# A minibinder against a bacterial GrpB family protein

The surface we are looking at spans a stretch of the target's β-sheet, the loops around it and neighbouring helices. It mixes exposed hydrophobic side chains with charged ones, many of them arginines. The target is a bacterial GrpB family protein, and a helical minibinder of 81 residues lies across this face.

Target sequence: MPRIIALTDYDPAWPGKYEQEARQIASIFGDQMISIHHIGSTAIPDIRAKPIIDIMVVVRELEKVEQFNPPMISLGYTPRGEMGIPGRRYFRKDTQEVRSHHVHVYQLGHKAIQTQLNFRDYLRAHPAKALAYSQLKSELARKFRTDPERYTESKTDFILEINRLAAIWRDQDS

Starting binder: MKKKYTKKEIEEKLDKFFEEKVKEFFEEFPEKKKVIPEESIYMELEDAQTPEEYEEIFKSDFPEEYVREFRKLLKELKEGR

Here is the predicted structure of the unmutated complex.
């Protein structure tokens, strides 16, 4: 049976692990940092997630981020540049040889910032939707085992629908 | 006797291989860009740590011929340089 991913039950220690790391990252980025956020599935209570803390850093000038590579390396990160996503600087950190943190740096105005924050905030506000998302990933993997392309398309359709609902929700809440 | 690749060298080769294959996938199947955000594939690949985890993601996202290319890379990485 293929593993969907090494998912674990939600760990209430994840927000504290984020905050501890975020303080160190904020100190490194200094005046370039506009904001820093806990993102990804570990940022959503009560759902199963990979135990990898995803952190988004919003900066003023993306071209300046490489200047922070040495102190990020000292903190345990490996800088990976864009790694396939234009307008991003990506860093990954292993703790005791196990992936523990990802850092995604975007310049202010990048579309991913609001999309990912809307996704997170919507699922935080709608626990039944968050649970459905977590369960759907496992169901789709089993259902489409013999057709991997259809699995990816179906998972993407669900994520895009959540993003659509999150954007509508955000507009109504403002 | 061939020298083994380090963990860092293996990760860099895997990252480069995946980046190249994602680009080839969307060049070969451009209509998939309308339904699959390229970022979603990269986000899955970022979670992988072992060759087995990479292979599972590759099987779920890519055509079988790409999986065969990945297996050839794995054999090369195990045999060393």
């Amino acid at each position: 049976m293929p593993r969907i991913i090494a998912l674990t039950d939600y760990d209430p220690a994840w927000p504290g692990k984020y905050e501890q790391e975020a303080r160190q990252i904020a100190s490194i980025f200094g005046d370039q940092m506009i904001s820093i956020h806990h993102i990804g599935s570990t940022a959503i209570p009560d759902i199963r997630a990979k135990p990898i803390i995803d952190i988004m850093v919003v900066v003023r000038e993306l071209e300046k981020v490489e200047q922070f590579n040495p102190p990020m390396i000292s903190l345990g990160y490996t800088p990976r540049g864009e790694m396939g996503i234009p307008g991003r600087r990506y860093f990954r950190k292993d703790t005791q040889e196990v992936r523990s943190h990802h850092v995604h740096v975007y310049q202010l105005g990048h579309k991913a910032i609001q999309t990912q924050l809307n996704f997170r905030d919507y699922l935080r506000a709608h626990p039944a939707k968050a649970l459905a998302y977590s369960q759907l990933k496992s169901e789709l993997a089993r259902k489409f085992r013999t057709d991997p392309e259809r699995y990816t398309e179906s998972k993407t359709d669900f994520i895009l629908e959540i993003n659509r609902l999150a954007a509508i929700w955000r507009d109504q809440d403002s | 006797m061939k020298k083994k690749y380090t963990k860092k060298e293996i990760e860099e080769k895997l990252d480069k291989f995946f980046e190249e294959k994602v680009k080839e996938f969307f060049e070969e199947f451009p209509e998939k860009k309308k339904v699959i955000p390229e970022e979603s594939i990269y986000m899955e690949l970022e979670d992988a740590q072992t060759p087995e985890e990479y292979e599972e993601i590759f099987k779920s996202d890519f055509p079988e011929e790409y999986v065969r290319e990945f297996r050839k890379l794995l054999k090369e990485l195990k045999e060393g340089r």

The structures are computational models, and every effect on binding is computed, not measured in an experiment. Each step makes its replacements in the running best and is compared with it.

## Along the binder's helices

We begin with Asp61→Tyr + Arg68→Glu, and the modelled interface improves. The binder's Asp61 hydrogen-bonds to target Thr152, whereas tyrosine packs against it, plausibly covering more surface. Position 68 has no steady target contact in either form. We cannot divide the credit, and both replacements enter the running best.

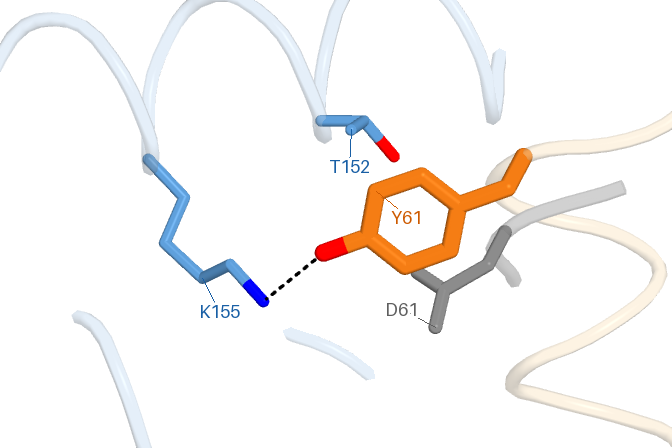
Asp61→Tyr beside target Thr152 and Lys155, with the old side chain gray, the new one orange and target residues blue. In every panel, a dashed line is a polar contact in that particular model; the description keeps to bonds found in a majority of the models.

Glu19→Val + Glu46→Leu is predicted to bind better. Valine trades a hydrogen bond to the backbone of target Gly84 for packing against Met83 and Gly84. Leu46 gives up a salt bridge to target Arg88 but still rests on Met83 and Tyr90, and its backbone hydrogen-bonds to Arg99 and His102. This patch seems to suit nonpolar side chains. We carry both forward.

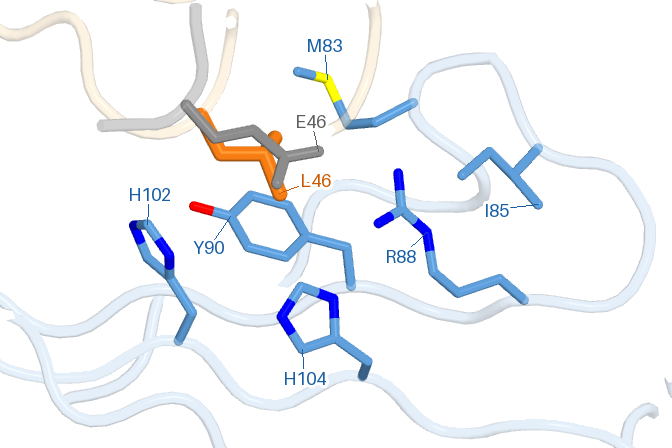
Glu46→Leu among target Met83, Ile85, Arg88, Tyr90, His102 and His104.

## Around target Met83 and Ile85

With Glu39→Leu + Leu46→Gln, the modelled interface deteriorates sharply. Leu39 still touches target Ile85 and adds Gln116, while Gln46 keeps leucine's contacts and gains a hydrogen bond to Arg88. The binder's Met43 loses its packing on Ile85, but the contacts hardly explain so large a drop. The running best stands.

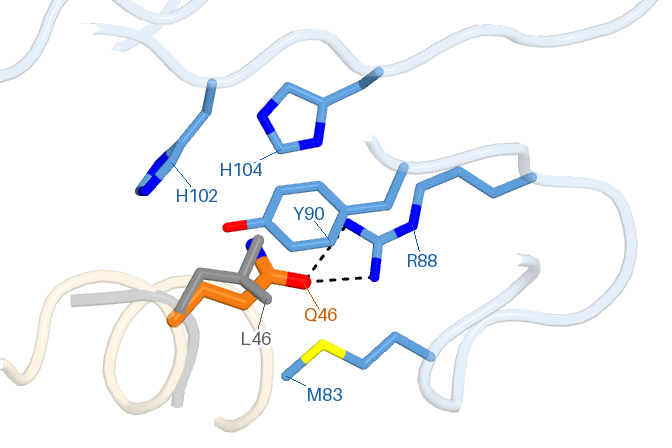
Leu46→Gln with target Met83, Arg88, Tyr90, His102 and His104.

Tyr42→Leu + Glu52→Ala is predicted to bind far worse, and we discard it. The binder can no longer be placed reliably on the target. Tyr42 lies against target Gly84 and Ile85, while Glu52 has no stable partner, so I suspect the loss of the ring, whose flat face can cover a glycine.

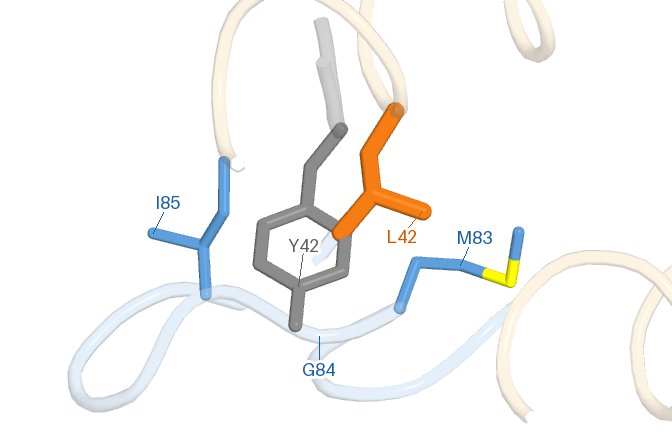
Tyr42→Leu at target Met83, Gly84 and Ile85.

Next, Asp15→Tyr + Met43→Tyr is predicted to be strongly deleterious, again leaving the binding mode uncertain. Asp15 forms salt bridges with target Arg80 and Arg92, which tyrosine cannot do. Met43 fits against target Ile85 and His104, where a rigid ring may be too bulky. Either could be responsible, and neither is kept.

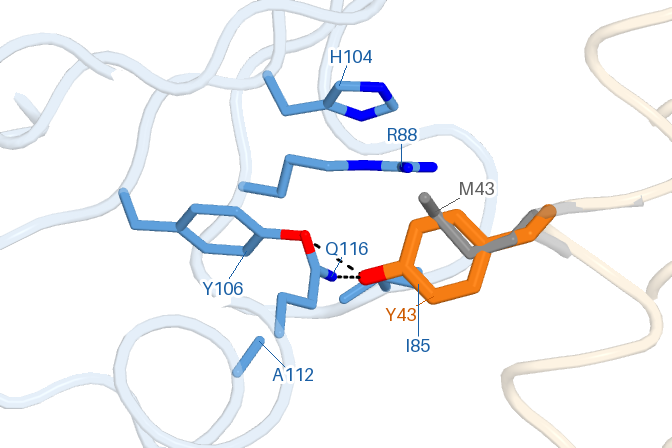
Met43→Tyr near target Ile85, Arg88, His104, Tyr106, Ala112 and Gln116.

Glu39→Asp + Asp47→Leu makes the modelled interface much worse and is set aside. In the running best, these positions touch target Ile85 and Lys50. Now the binder sits differently, with Asp39 against Gln135 and Leu47 against Glu161. Removing an acid beside Lys50 may help unseat the original arrangement.

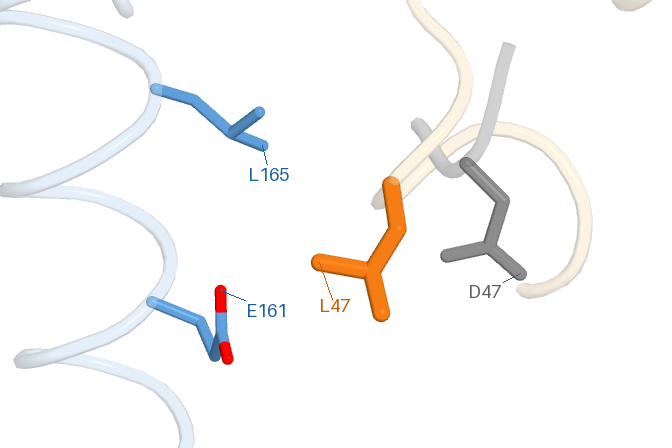
Asp47→Leu near target Glu161 and Leu165, with the old binder laid onto the new pose.

## The target's helical flank

For Ser40→Leu + Lys59→Phe, the predicted effect is beneficial. Ser40 has no lasting contact, but leucine reaches target Ile159. Lys59 only grazes target Pro148, whereas phenylalanine packs against it, as aromatic rings often do with proline. Both appear to cover underused hydrophobic surface. Elsewhere, the binder's Glu11 gains a salt bridge to Arg99, and its Ser60 meets Phe144. This becomes the running best.

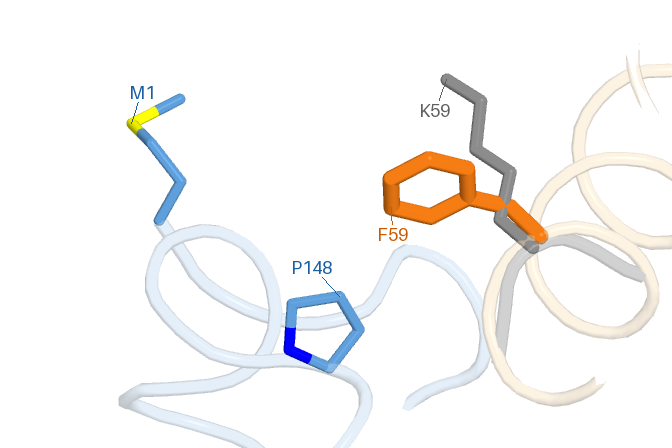
Lys59→Phe with target Met1 and Pro148.

After Glu39→Pro + Glu44→Leu, the modelled interface deteriorates severely, and no dependable pose emerges. Glu39 normally touches target Ile85, and Glu44 pairs with target Arg3. Proline may disturb the binder's third helix, while leucine cannot make the salt bridge. We keep neither.

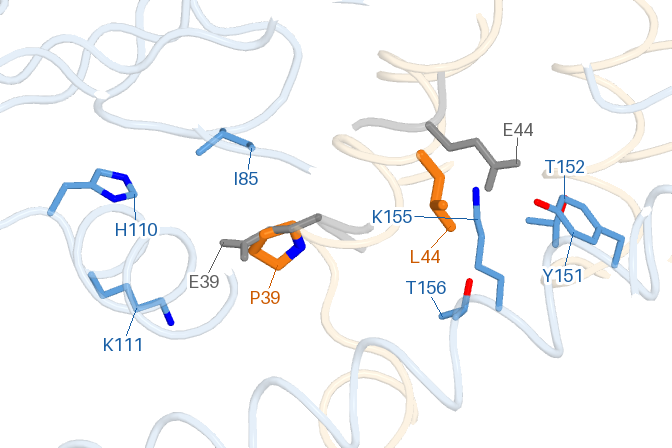
Glu44→Leu and Glu39→Pro with target Ile85, His110, Lys111, Tyr151, Thr152, Lys155 and Thr156.

Glu12→Asp + Ser60→Ala is predicted to be neutral. Asp12 turns packing against target Arg80 into a salt bridge. Ala60 stays on target Phe144 but loses the backbone hydrogen bond to Thr152. Other contacts come and go, so gains and losses may cancel. The running best is unchanged.

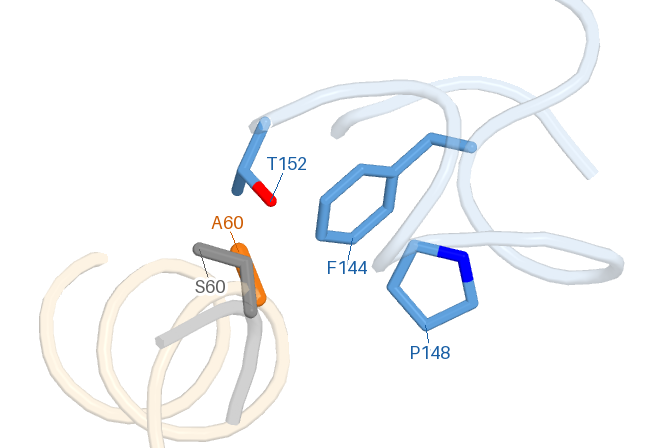
Ser60→Ala beside target Phe144, Pro148 and Thr152.

## The target's arginines and N-terminus

Glu11→Arg + Glu56→Ala is predicted to bind worse, and is not retained. Glu11 pairs with target Arg92 and Arg99; arginine instead pairs with Asp94 and brings a like charge close to Arg99. Glu56 bridges target Arg3 and Arg145 and hydrogen-bonds to the backbone of Ile4 and Ile5. Alanine keeps only the packing on Phe144. Both replacements remove an acid from basic surroundings, a likely cost.

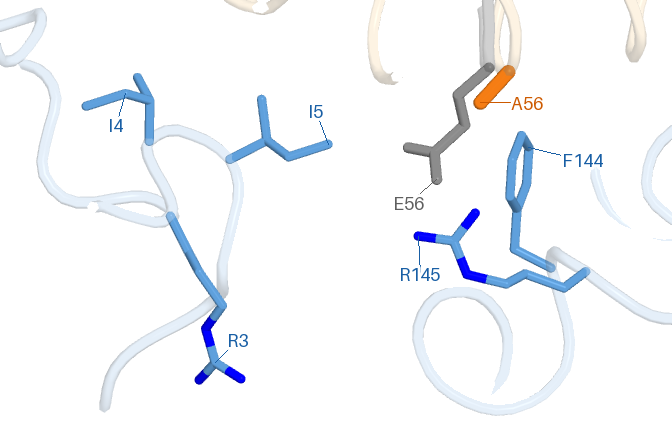
Glu56→Ala with target Arg3, Ile4, Ile5, Phe144 and Arg145.

Now take Glu11→Asp + Ile57→Val: the modelled interface deteriorates markedly. Asp11 keeps the salt bridge to target Arg92 and touches Arg80, but loses Arg99. Val57 falls short of target Ile5, which isoleucine reaches. The binder's Asp15 also loses its pairing with Arg92. Both replacements preserve chemical character, so reach seems to matter. We drop the pair.

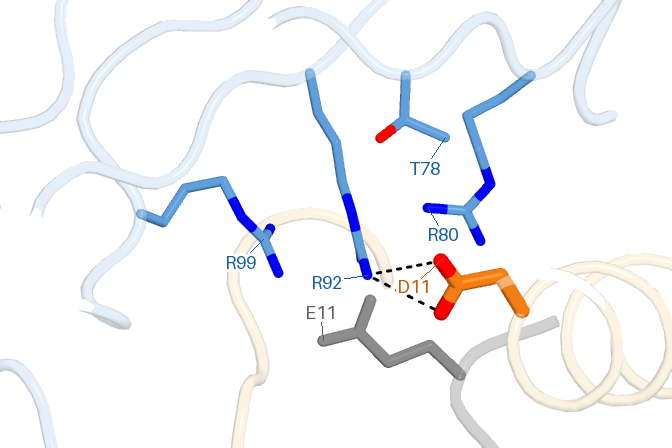
Glu11→Asp among target Thr78, Arg80, Arg92 and Arg99.

With Phe18→Gln + Glu20→Lys, predicted binding is worse, so the running best stays. Neither original residue holds a steady target contact, and afterwards Gln18 merely brushes target Met83. Yet the binder's Glu11 and Asp15 lose their bridges to Arg99 and Arg92, respectively. The effect may be indirect, through the binder's own packing or charge.

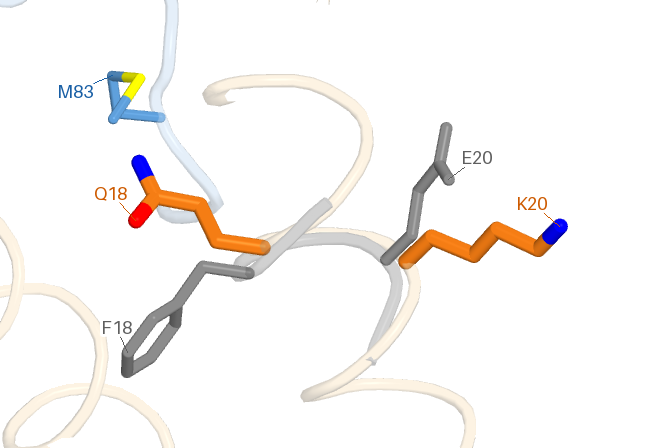
Phe18→Gln and Glu20→Lys with target Met83.

## The sheet and its surroundings

Leu46→Gln + Glu53→Met is predicted to be deleterious and goes no further. Gln46 again hydrogen-bonds to target Arg88 while staying on Tyr90. Met53 touches target Ile5 but no longer Ile4, and the binder's Phe59 comes off Pro148. Although glutamine is never tested alone, its extra hydrogen bond rescues neither design that contains it.

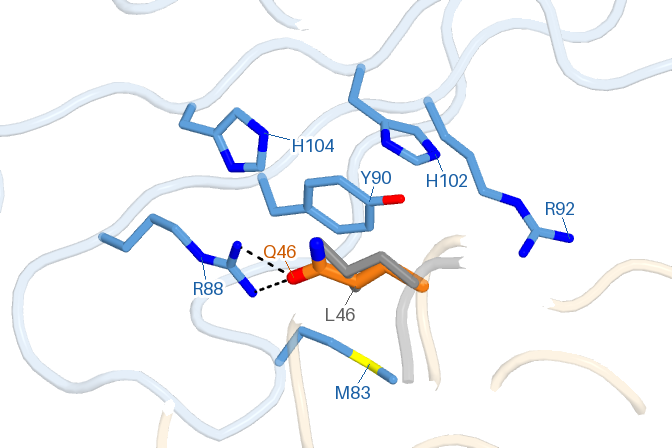
Leu46→Gln with target Met83, Arg88, Tyr90, Arg92, His102 and His104.

The modelled interface deteriorates with Asp15→Asn + Glu39→Asp, which we also leave behind. Asparagine has nearly aspartate's shape and still touches target Met83, but the salt bridges to Arg80 and Arg92 disappear. Asp39 keeps its contact with target Ile85. The missing charge at position 15 is therefore the likelier cause.

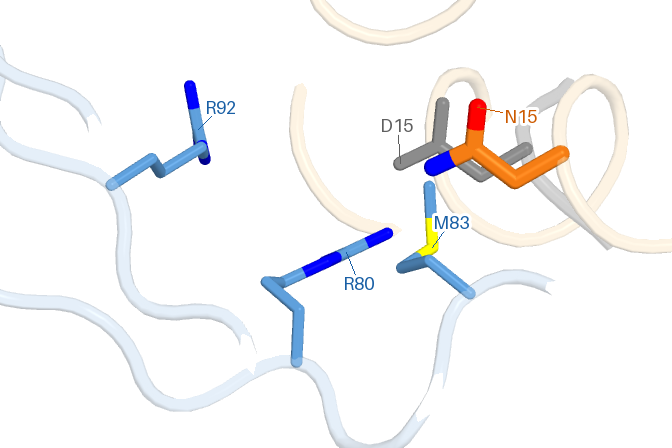
Asp15→Asn beside target Arg80, Met83 and Arg92.

Asp47→Pro + Ser60→Ile is predicted to bind much worse and is rejected. Proline still touches target Lys50 but loses both that salt bridge and the packing on Ile5, and it may strain the helix. Ile60 adds target Ile4 and Tyr151 to Phe144 but loses the backbone hydrogen bond to Thr152. The binder's Glu44 also parts from Arg3, so the added bulk may displace neighbours.

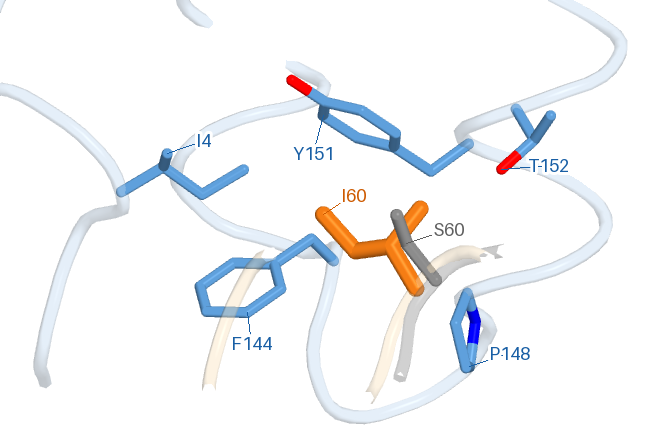
Ser60→Ile among target Ile4, Phe144, Pro148, Tyr151 and Thr152.

## What this target wants

The overall best carries Glu19→Val + Ser40→Leu + Glu46→Leu + Lys59→Phe + Asp61→Tyr + Arg68→Glu. Its interface is modelled with confidence, and it is predicted to bind far better than the starting design.

Final binder: MKKKYTKKEIEEKLDKFFVEKVKEFFEEFPEKKKVIPEELIYMELLDAQTPEEYEEIFFSYFPEEYVEEFRKLLKELKEGR

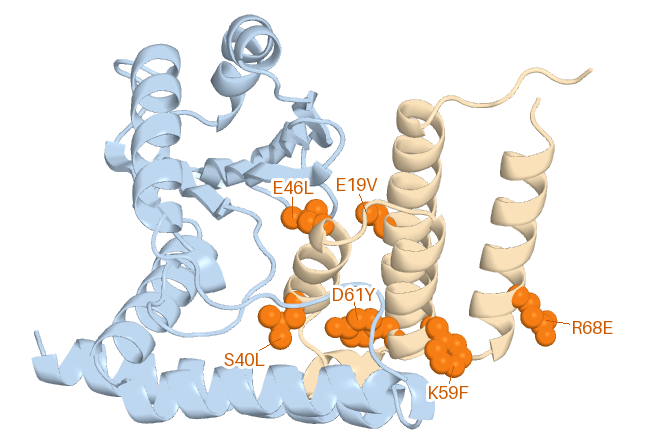
The final complex, with the target pale blue, the binder pale orange and side chains that differ from the start as orange spheres.

Because replacements come in pairs, single-position preferences remain inferences. The predictions favor hydrophobic cover: binder Val19 on target Met83, Leu46 on Tyr90, Leu40 on Ile159, Phe59 on Pro148 and Tyr61 on Thr152. They also favor keeping the binder's Tyr42 and Met43 at target Ile85, and its Ile57 at Ile5.

Against the basic residues, the predictions favor acids with enough reach: binder Glu11 for target Arg92 and Arg99, Asp15 for Arg80 and Arg92, Glu44 for Arg3, Asp47 for Lys50, and Glu56 for Arg3 and Arg145. Position 60 appears to suit a small side chain.

They argue against neutralizing or reversing those charges, shortening side chains 11 and 57 together, adding bulk at 43 or 60, and putting proline into the binder's third helix.